The target is a TrkA family potassium uptake protein from a Dehalococcoidia bacterium, possibly a single domain of it. The binding site is a mostly helical surface with adjoining loops, and the binder is a 126-residue nanobody, numbered sequentially rather than by an antibody scheme.

Target sequence: MVLTDRPILGPKHILIVGSGELGATTAKALVDQGNTVHVLDRTPGAFDRLPSGAVEEQRIIPVVGDGTSHDDLVRAGIREVDVFMSTMRNDSDNILSAQVAKHEFNVDVVVCRVDDPDLQSMYEELGLITIGATSLLVEVAVQTATA

Starting nanobody: QVQLVESGGGLVQPGGSLRLSCAASGSTLRVYLSGWYRQAPGKQRELVAHIFKSGNLYYADSVKGRFTISRDNAKNTVYLQMNSLKPEDTAVYYCNEIRGDDDDDDGDGGGSVESWGQGTQVTVSS

Modelled complex:
């Protein structure tokens, strides 16, 4: 169907902030598509979620640091990436890091996790590309309940 | 609990100037990001300017060269100097801040906190 019309993604350089379940699972999927992924997390233990083969082969590059820190983002390669994703648990941290990526470092594609649906709606209106699991689940639940 | 209060809005003729202020109270956390947004009637809110913790600035194309964002940390206040105002600048202007702890990986540092002001009306009319 539409898969044949989708552009073949060439190798992209991607920075993901957060190696929780969302960040790590996304990193795996992006690497399986042939991309190089840097993953930044404050907690070294969070990198245990990353596929060990991809890490050993340097297709996923874990970096210990703070995704809201300008210097840590630079060390994680934010100046060299095509795509930035913030997947931390705190919405304000994700918004801060996304604003830094988009407006301070001019990263081409910036995606931001925002779990609070009202906050997500506000930042989508402001032009950020957001991912919100709560708002998506609520939308589906309401449609299902009222269908 | 950070409270942000905008002031300095009003009615001004095209070509005029206004200086908006956003005073913050209720927090000693470090400012990571200060910004001004605006929303015209019937339009979506849009980013006007940011000042980052690094000191780097961002301006929307529509205001470059006319507006200047600045911060006075001693007064805990961020400003937007608006010169050469046009009718298209008519909007409610909101300030926004994200604050947090700079140096804490020891578990006491929390995530950042975002705050919005209530808005101040700017009207540019002949």
């Amino acid at each position: 169907m539409v898969l044949t019309d989708r552009p073949i993604l060439g190798p992209k350089h991607i920075l993901i902030v957060g190696s929780g379940e969302l960040g790590a699972t996304t990193a795996k999927a992006l690497v399986d598509q042939g991309n190089t992924v840097h993953v930044l997390d404050r907690t070294p233990g969070a990198f245990d979620r990353l596929p060990s083969g991809a890490v050993e082969e340097q297709r996923i590059i874990p970096v210990v640091g703070d995704g809201t820190s300008h210097d840590d983002l630079v060390r994680a390669g934010i100046r060299e990436v095509d795509v930035f994703m913030s997947t931390m648990r705190n919405d304000s941290d994700n918004i801060l890091s996304a604003q830094v990526a988009k407006h301070e470092f001019n990263v081409d594609v910036v995606v931001c996790r925002v779990d609070d649906p009202d906050l997500q709606s506000m930042y989508e209106e402001l032009g950020l590309i957001t991912i919100g699991a709560t708002s998506l689940l609520v939308e589906v639940a309401v449609q299902t309940a009222t269908a | 609990q950070v409270q942000l209060v905008e002031s300095g809005g009003g009615l001004v003729q095209p070509g005029g100037s206004l200086r908006l202020s956003c005073a913050a109270s209720g927090s000693t956390l470090r400012v990571y990001l200060s910004g001004w947004y605006r929303q015209a009637p019937g339009k979506q809110r849009e980013l006007v300017a940011h000042i980052f913790k690094s000191g780097n600035l961002y301006y929307a194309d529509s205001v470059k060269g006319r507006f200047t964002i600045s911060r006075d940390n001693a007064k805990n206040t961020v400003y937007l100097q608006m010169n050469s105002l046009k009718p298209e600048d008519t909007a409610v202007y909101y300030c926004n801040e994200i604050r947090g702890d700079d140096d804490d990986d020891d578990g006491d540092g929390g995530g950042s906190v975002e705050s919005w002001g209530q808005g101040t009306q700017v009207t540019v009319s002949s």

All structures and effects on binding here are computational predictions, and none has been measured. Each variant is built on the best design so far, initially the starting nanobody, and compared with it.

Tyr32→Phe/Leu33→Phe shifts predicted binding sharply for the worse. Beforehand, both CDR1 residues rest against the target's Leu96, and Leu33 also meets Gln99. The variant has no reliable binding pose. A ring may be too bulky at position 33, but that cannot be separated from the loss of the hydroxyl at 32.

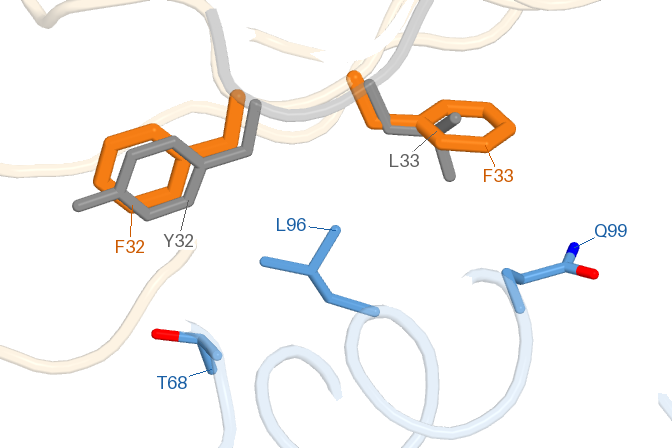
Tyr32→Phe/Leu33→Phe near target Thr68, Leu96 and Gln99, with old side chains in gray, new ones in orange and target residues in blue. Throughout, dashed lines are the polar contacts of just the one model drawn; some don't hold up in repeat predictions, and the text doesn't count them.

Tyr32→Trp/Glu114→Trp makes the nanobody far less sticky in the model. Tyr32 lies against target Leu96, while Glu114 in CDR3 hydrogen-bonds to target Tyr123, packs against it, and bonds to Ser92 through its own backbone. With tryptophans, the model cannot place the binder with confidence, perhaps because one or both large rings do not fit.

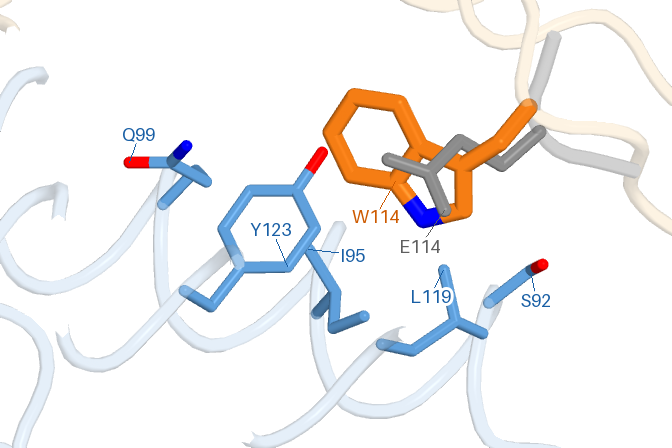
Glu114→Trp with target Ser92, Ile95, Leu119 and Tyr123.

The Tyr32→Leu/Gly107→Tyr variant is a better predicted binder and becomes the best design so far. Leu32 keeps the contact with target Leu96, and a smaller aliphatic side chain may nest well against another leucine. Position 107 in CDR3 has no consistent contact before or after. The contacts therefore do not explain the gain, and either substitution could contribute.

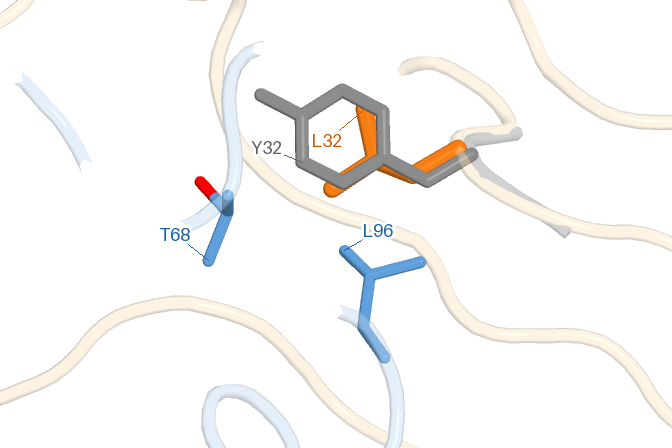
Tyr32→Leu beside target Thr68 and Leu96.

Phe52→Leu/Tyr58→Ser moves predicted binding strongly in the unfavorable direction. In CDR2, Phe52 covers the target's Gln99, Val100, His103 and Glu104, and Tyr58 leans on His103. No dependable pose remains once both rings are gone, plausibly because the smaller side chains leave this stretch of helix poorly covered.

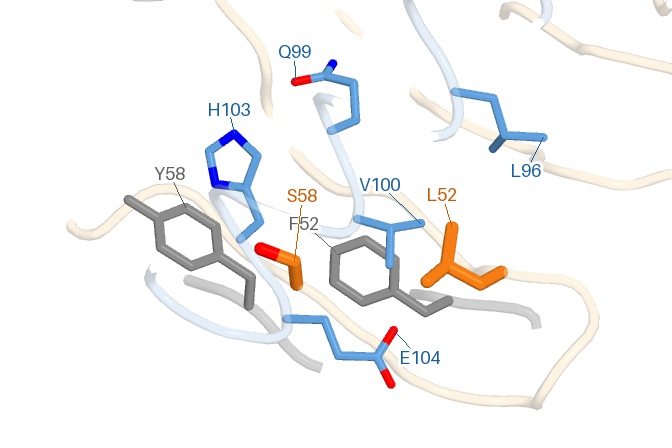
Phe52→Leu/Tyr58→Ser with target Gln99, Val100, His103 and Glu104.

With Ile98→Val/Gly111→Ser, the modelled nanobody grips much more weakly. Ile98 in CDR3 sits against target Leu96, and Gly111 only grazes Asn90 and Asp93. The variant's placement is uncertain. Valine may fall short of Leu96, or serine may restrict a backbone that needs glycine's flexibility.

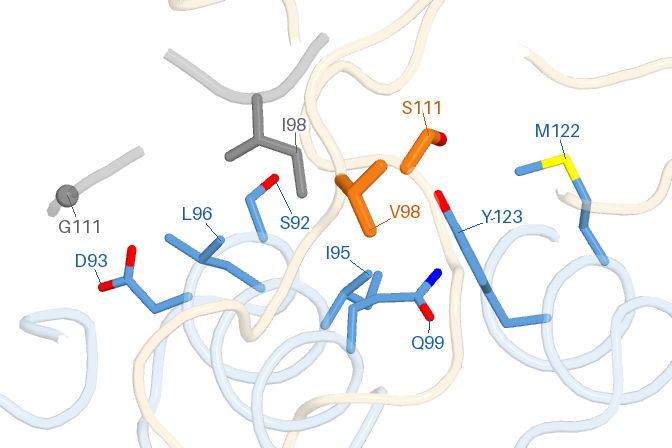
Ile98→Val/Gly111→Ser, laid onto the earlier design's pose, with target Ser92, Asp93, Ile95 and Leu96.

The Asp106→Tyr/Ser112→Asp variant is predicted to bind far worse than the best design so far. Asp106 has no regular partner, but Ser112 hydrogen-bonds to both the side chain and the backbone of target Asp93. The variant yields no trustworthy pose. A likely cause, though not isolated, is that a hydroxyl donor gives way to a carboxylate facing another negative charge.

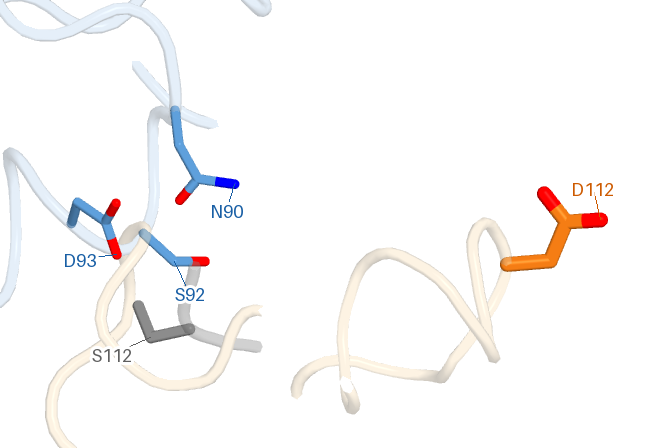
Ser112→Asp, laid onto the earlier design's pose, with target Asn90, Ser92 and Asp93.

Phe52→Asn/Glu114→Asn lowers predicted binding steeply, and the nanobody adopts a different pose. Asn52 leaves the phenylalanine's patch to hydrogen-bond with target Thr68 and touch Leu96. Asn114 loses the links to Ser92 and Tyr123 and merely brushes Leu119 and Met122. Short polar side chains seem unable to hold the original arrangement.

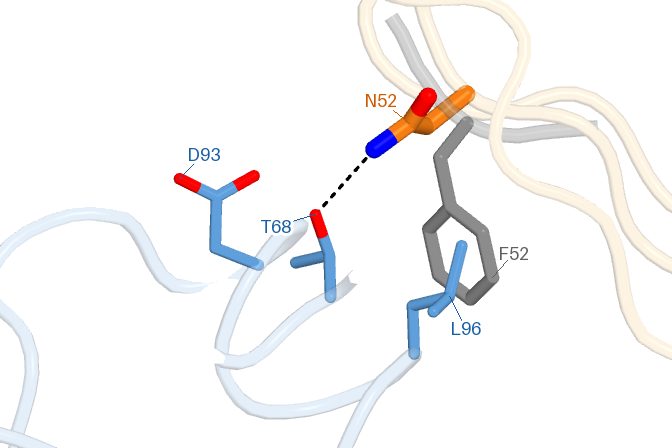
Phe52→Asn, with the old binder laid onto the new pose, near target Thr68, Asp93 and Leu96.

Ser54→Gly/Tyr107→Asn/Glu114→Gln leaves the binder far less sticky by prediction. Glycine gives up Ser54's contact with target His70 and its hydrogen bond to Glu104, and nearby Phe52 slips off His103. Gln114 retains the Tyr123 interactions and reaches Leu119, but loses the backbone bond to Ser92. Position 107 still has no steady partner. A loosened CDR2 is one plausible explanation.

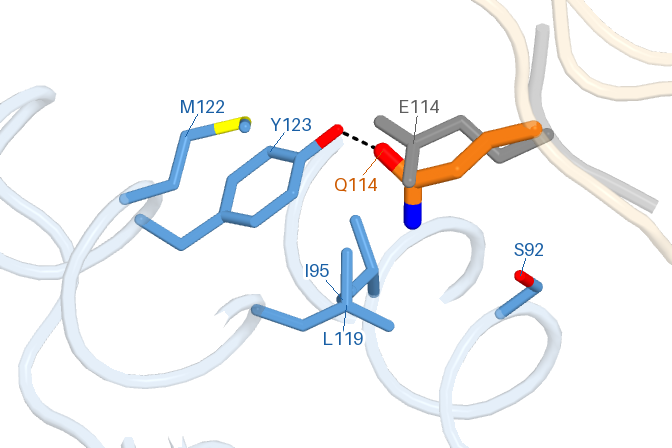
Glu114→Gln with target Ser92, Leu119 and Tyr123.

The Asn56→His/Tyr58→Gln/Asp106→Glu variant is a worse predicted binder. His56 stays against target Glu104 but trades Asn56's hydrogen bond to it for one to the His103 backbone. Gln58 keeps the contact with His103 and adds a hydrogen bond, while position 106 remains unengaged. Elsewhere, binder Leu47, His50 and Trp116 lose their packing on His103, Gln99 and Leu126, respectively. The new polar contacts apparently do not make up for these losses.

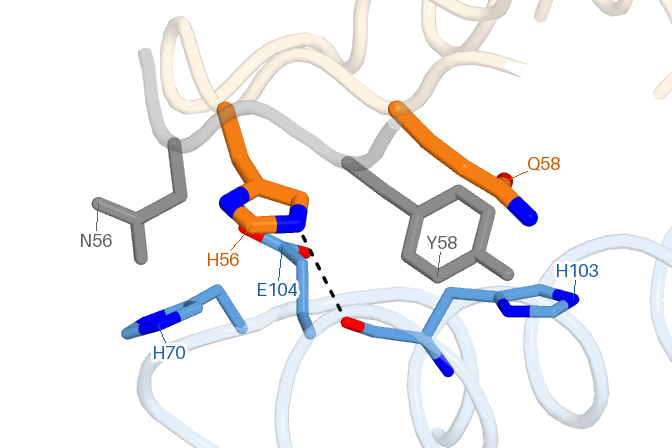
Asn56→His/Tyr58→Gln with target His70, His103 and Glu104.

Ser54→Glu/Gly111→Arg shifts computed binding far downward. Glu54 still touches target His70 and bonds to its backbone, but the hydrogen bond to Glu104 is gone, and the two acids may repel. Arg111 only skims Asn90 and forms no salt bridge with Asp93. Binder Phe52 also comes away from His103 and Glu104, and Ser112 loses its backbone bond to Asp93, suggesting that both loops are disturbed.

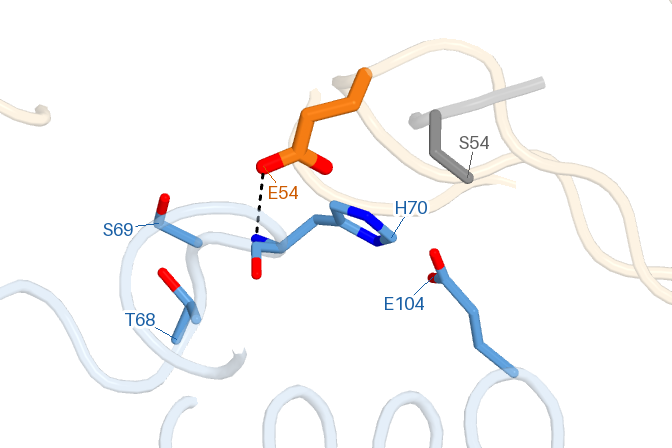
Ser54→Glu with target Ser69, His70 and Glu104.

Phe52→Leu/Asp108→Glu greatly weakens the nanobody's modelled hold. Leu52 reaches target Val100 and Glu104 but no longer Gln99 or His103. Binder Leu33 and His50 also lose Gln99, and Ser54 loses His70. Previously unengaged position 108 now meets target Arg89, and Ser112 gains a backbone bond to Asn90, evidently without compensating. Leucine seems to lack the breadth of the ring.

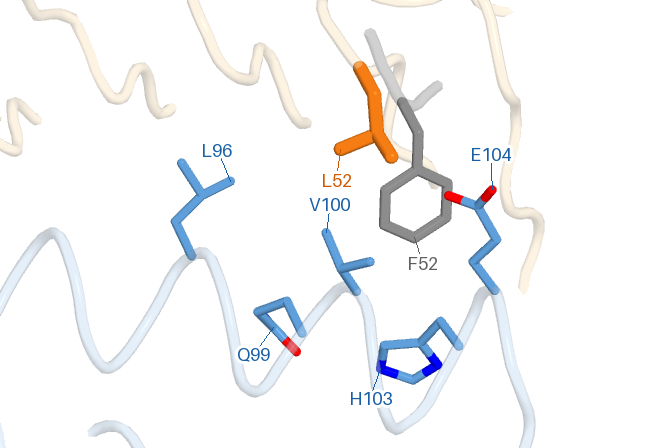
Phe52→Leu with target Gln99, Val100, His103 and Glu104.

The Ser54→Ala/Asn56→Asp/Gly111→Ser variant is expected to bind worse than the best design so far. Ala54 keeps the contact with target His70, but neither it nor Asp56 hydrogen-bonds to Glu104, and Asp56 puts a like charge beside that residue. This probably accounts for the decline. Ser111 grazes Asn90 and Asp93 just as glycine does, so serine here need not destroy the pose, which casts suspicion on the earlier Ile98→Val.

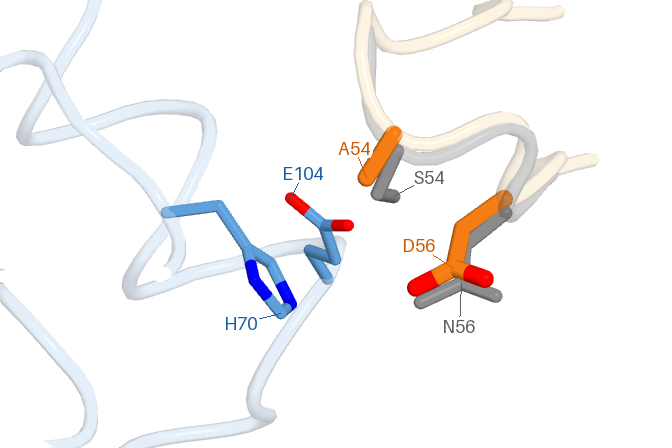
Ser54→Ala/Asn56→Asp with target His70 and Glu104.

Leu32→Ile/Phe52→Gly is strongly unfavorable for predicted binding, and the model settles on no convincing pose. Glycine removes the whole side chain that spans target Gln99, Val100, His103 and Glu104, which is the likelier cause. Whether isoleucine can replace Leu32 against target Leu96 remains open.

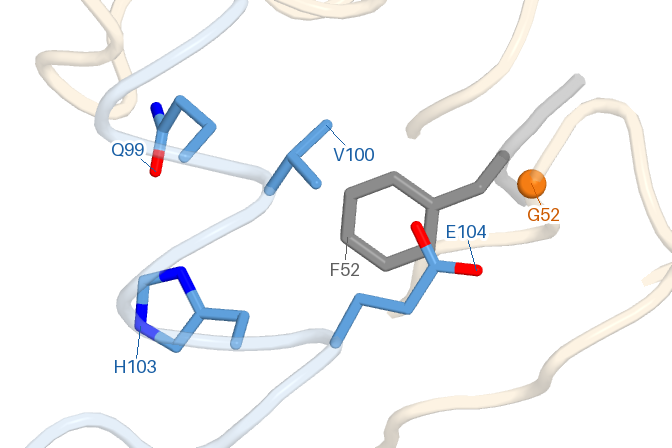
Phe52→Gly, laid onto the earlier design's pose, with target Gln99, Val100, His103 and Glu104.

Asp101→Pro/Glu114→Met makes the nanobody stickier in the model, and both substitutions are carried forward. Met114 gives up the hydrogen bonds to target Ser92 and Tyr123 and packs against Ile95 and Tyr123, largely nonpolar surroundings that plausibly suit a flexible, uncharged side chain. Binder Ser112 gains bonds to Asn90 and Ser92, although Trp116 loses Leu126. Position 101 has no stable contact either way, but proline may help by stiffening CDR3.

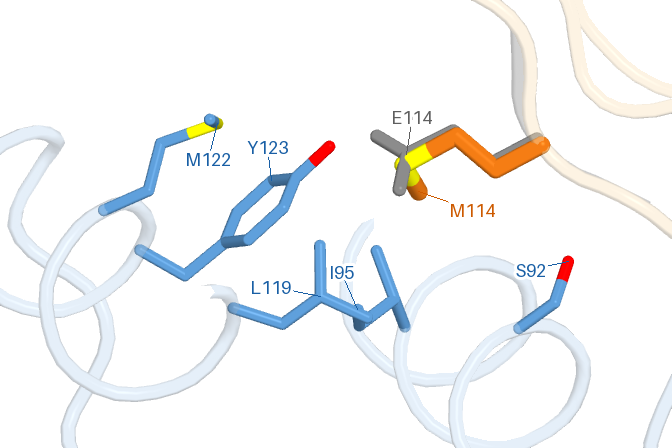
Glu114→Met with target Ser92, Ile95 and Tyr123.

The Tyr107→Thr/Val113→Ala variant is predicted to bind about as well as the best design so far and is not kept. In that design, the Tyr107 backbone hydrogen-bonds to target Arg42, whereas Thr107 has no lasting contact. Valine and alanine at 113 both just skim Ser92. Neither side chain appears important here.

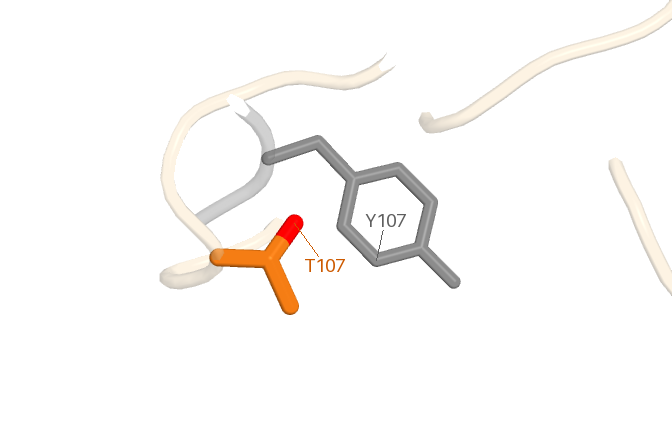
Tyr107→Thr, with no target residue close enough to be drawn.

Lys53→Ser/Asp104→Pro/Asp108→Glu shifts predicted binding favorably, and all three are kept. None of the old residues has a steady contact. Pro104 now packs against target Arg42 and Asp66, Ser53 lightly touches His70, and Glu108 stays free. Proline may help seat CDR3 on these target loops while removing a negative charge near Asp66, though its share of the gain is not isolated.

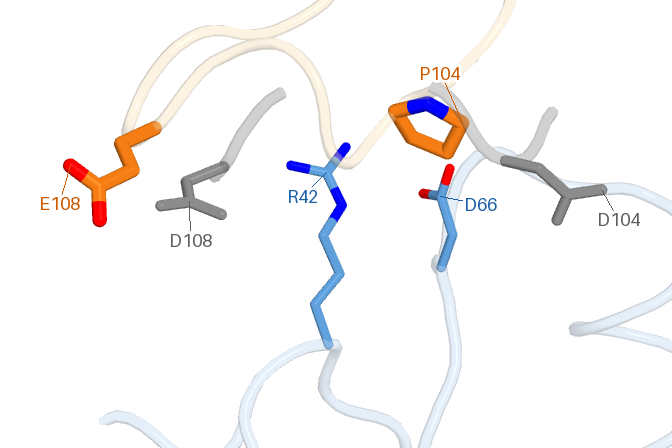
Asp104→Pro/Asp108→Glu, with the old binder laid onto the new pose, near target Arg42 and Asp66.

This variant is the best design overall, with a confidently modelled interface and far better predicted binding than the start. It carries Tyr32→Leu/Lys53→Ser/Asp101→Pro/Asp104→Pro/Gly107→Tyr/Asp108→Glu/Glu114→Met.

Final nanobody: QVQLVESGGGLVQPGGSLRLSCAASGSTLRVLLSGWYRQAPGKQRELVAHIFSSGNLYYADSVKGRFTISRDNAKNTVYLQMNSLKPEDTAVYYCNEIRGPDDPDDYEGGGSVMSWGQGTQVTVSS

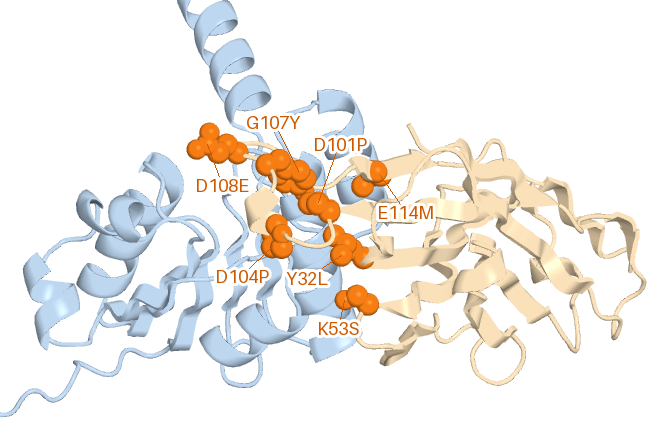
The whole final complex, with the target in pale blue, the binder in pale orange and side chains that differ from the start as orange spheres.

The predictions favor a binder that covers the target helix from Ile95 to Glu104 with well-fitted hydrophobic side chains. That means phenylalanine at binder position 52, where every variant with a replacement fares far worse, aliphatic Leu32, Leu33 and Ile98 around target Leu96, and Tyr58 against His103. Methionine at 114 suits target Ile95 and Tyr123. The unvaried framework residues Tyr37, Gln44, Arg45, Leu47 and Trp116 extend the interface across target Gln99, His103, Met122, Glu125 and Leu126.

At the target's acidic residues, the predictions favor small, neutral hydrogen-bond donors: binder Ser54 and Asn56 for Glu104, and Ser112 for Asp93. Prolines in place of the CDR3 aspartates at 101 and 104 also accompany gains. They disfavor acids at binder positions 54, 56 and 112, smaller side chains at 52 and probably 98, and added bulk in CDR1. Since substitutions are always tested in combination, each single-position preference remains an inference.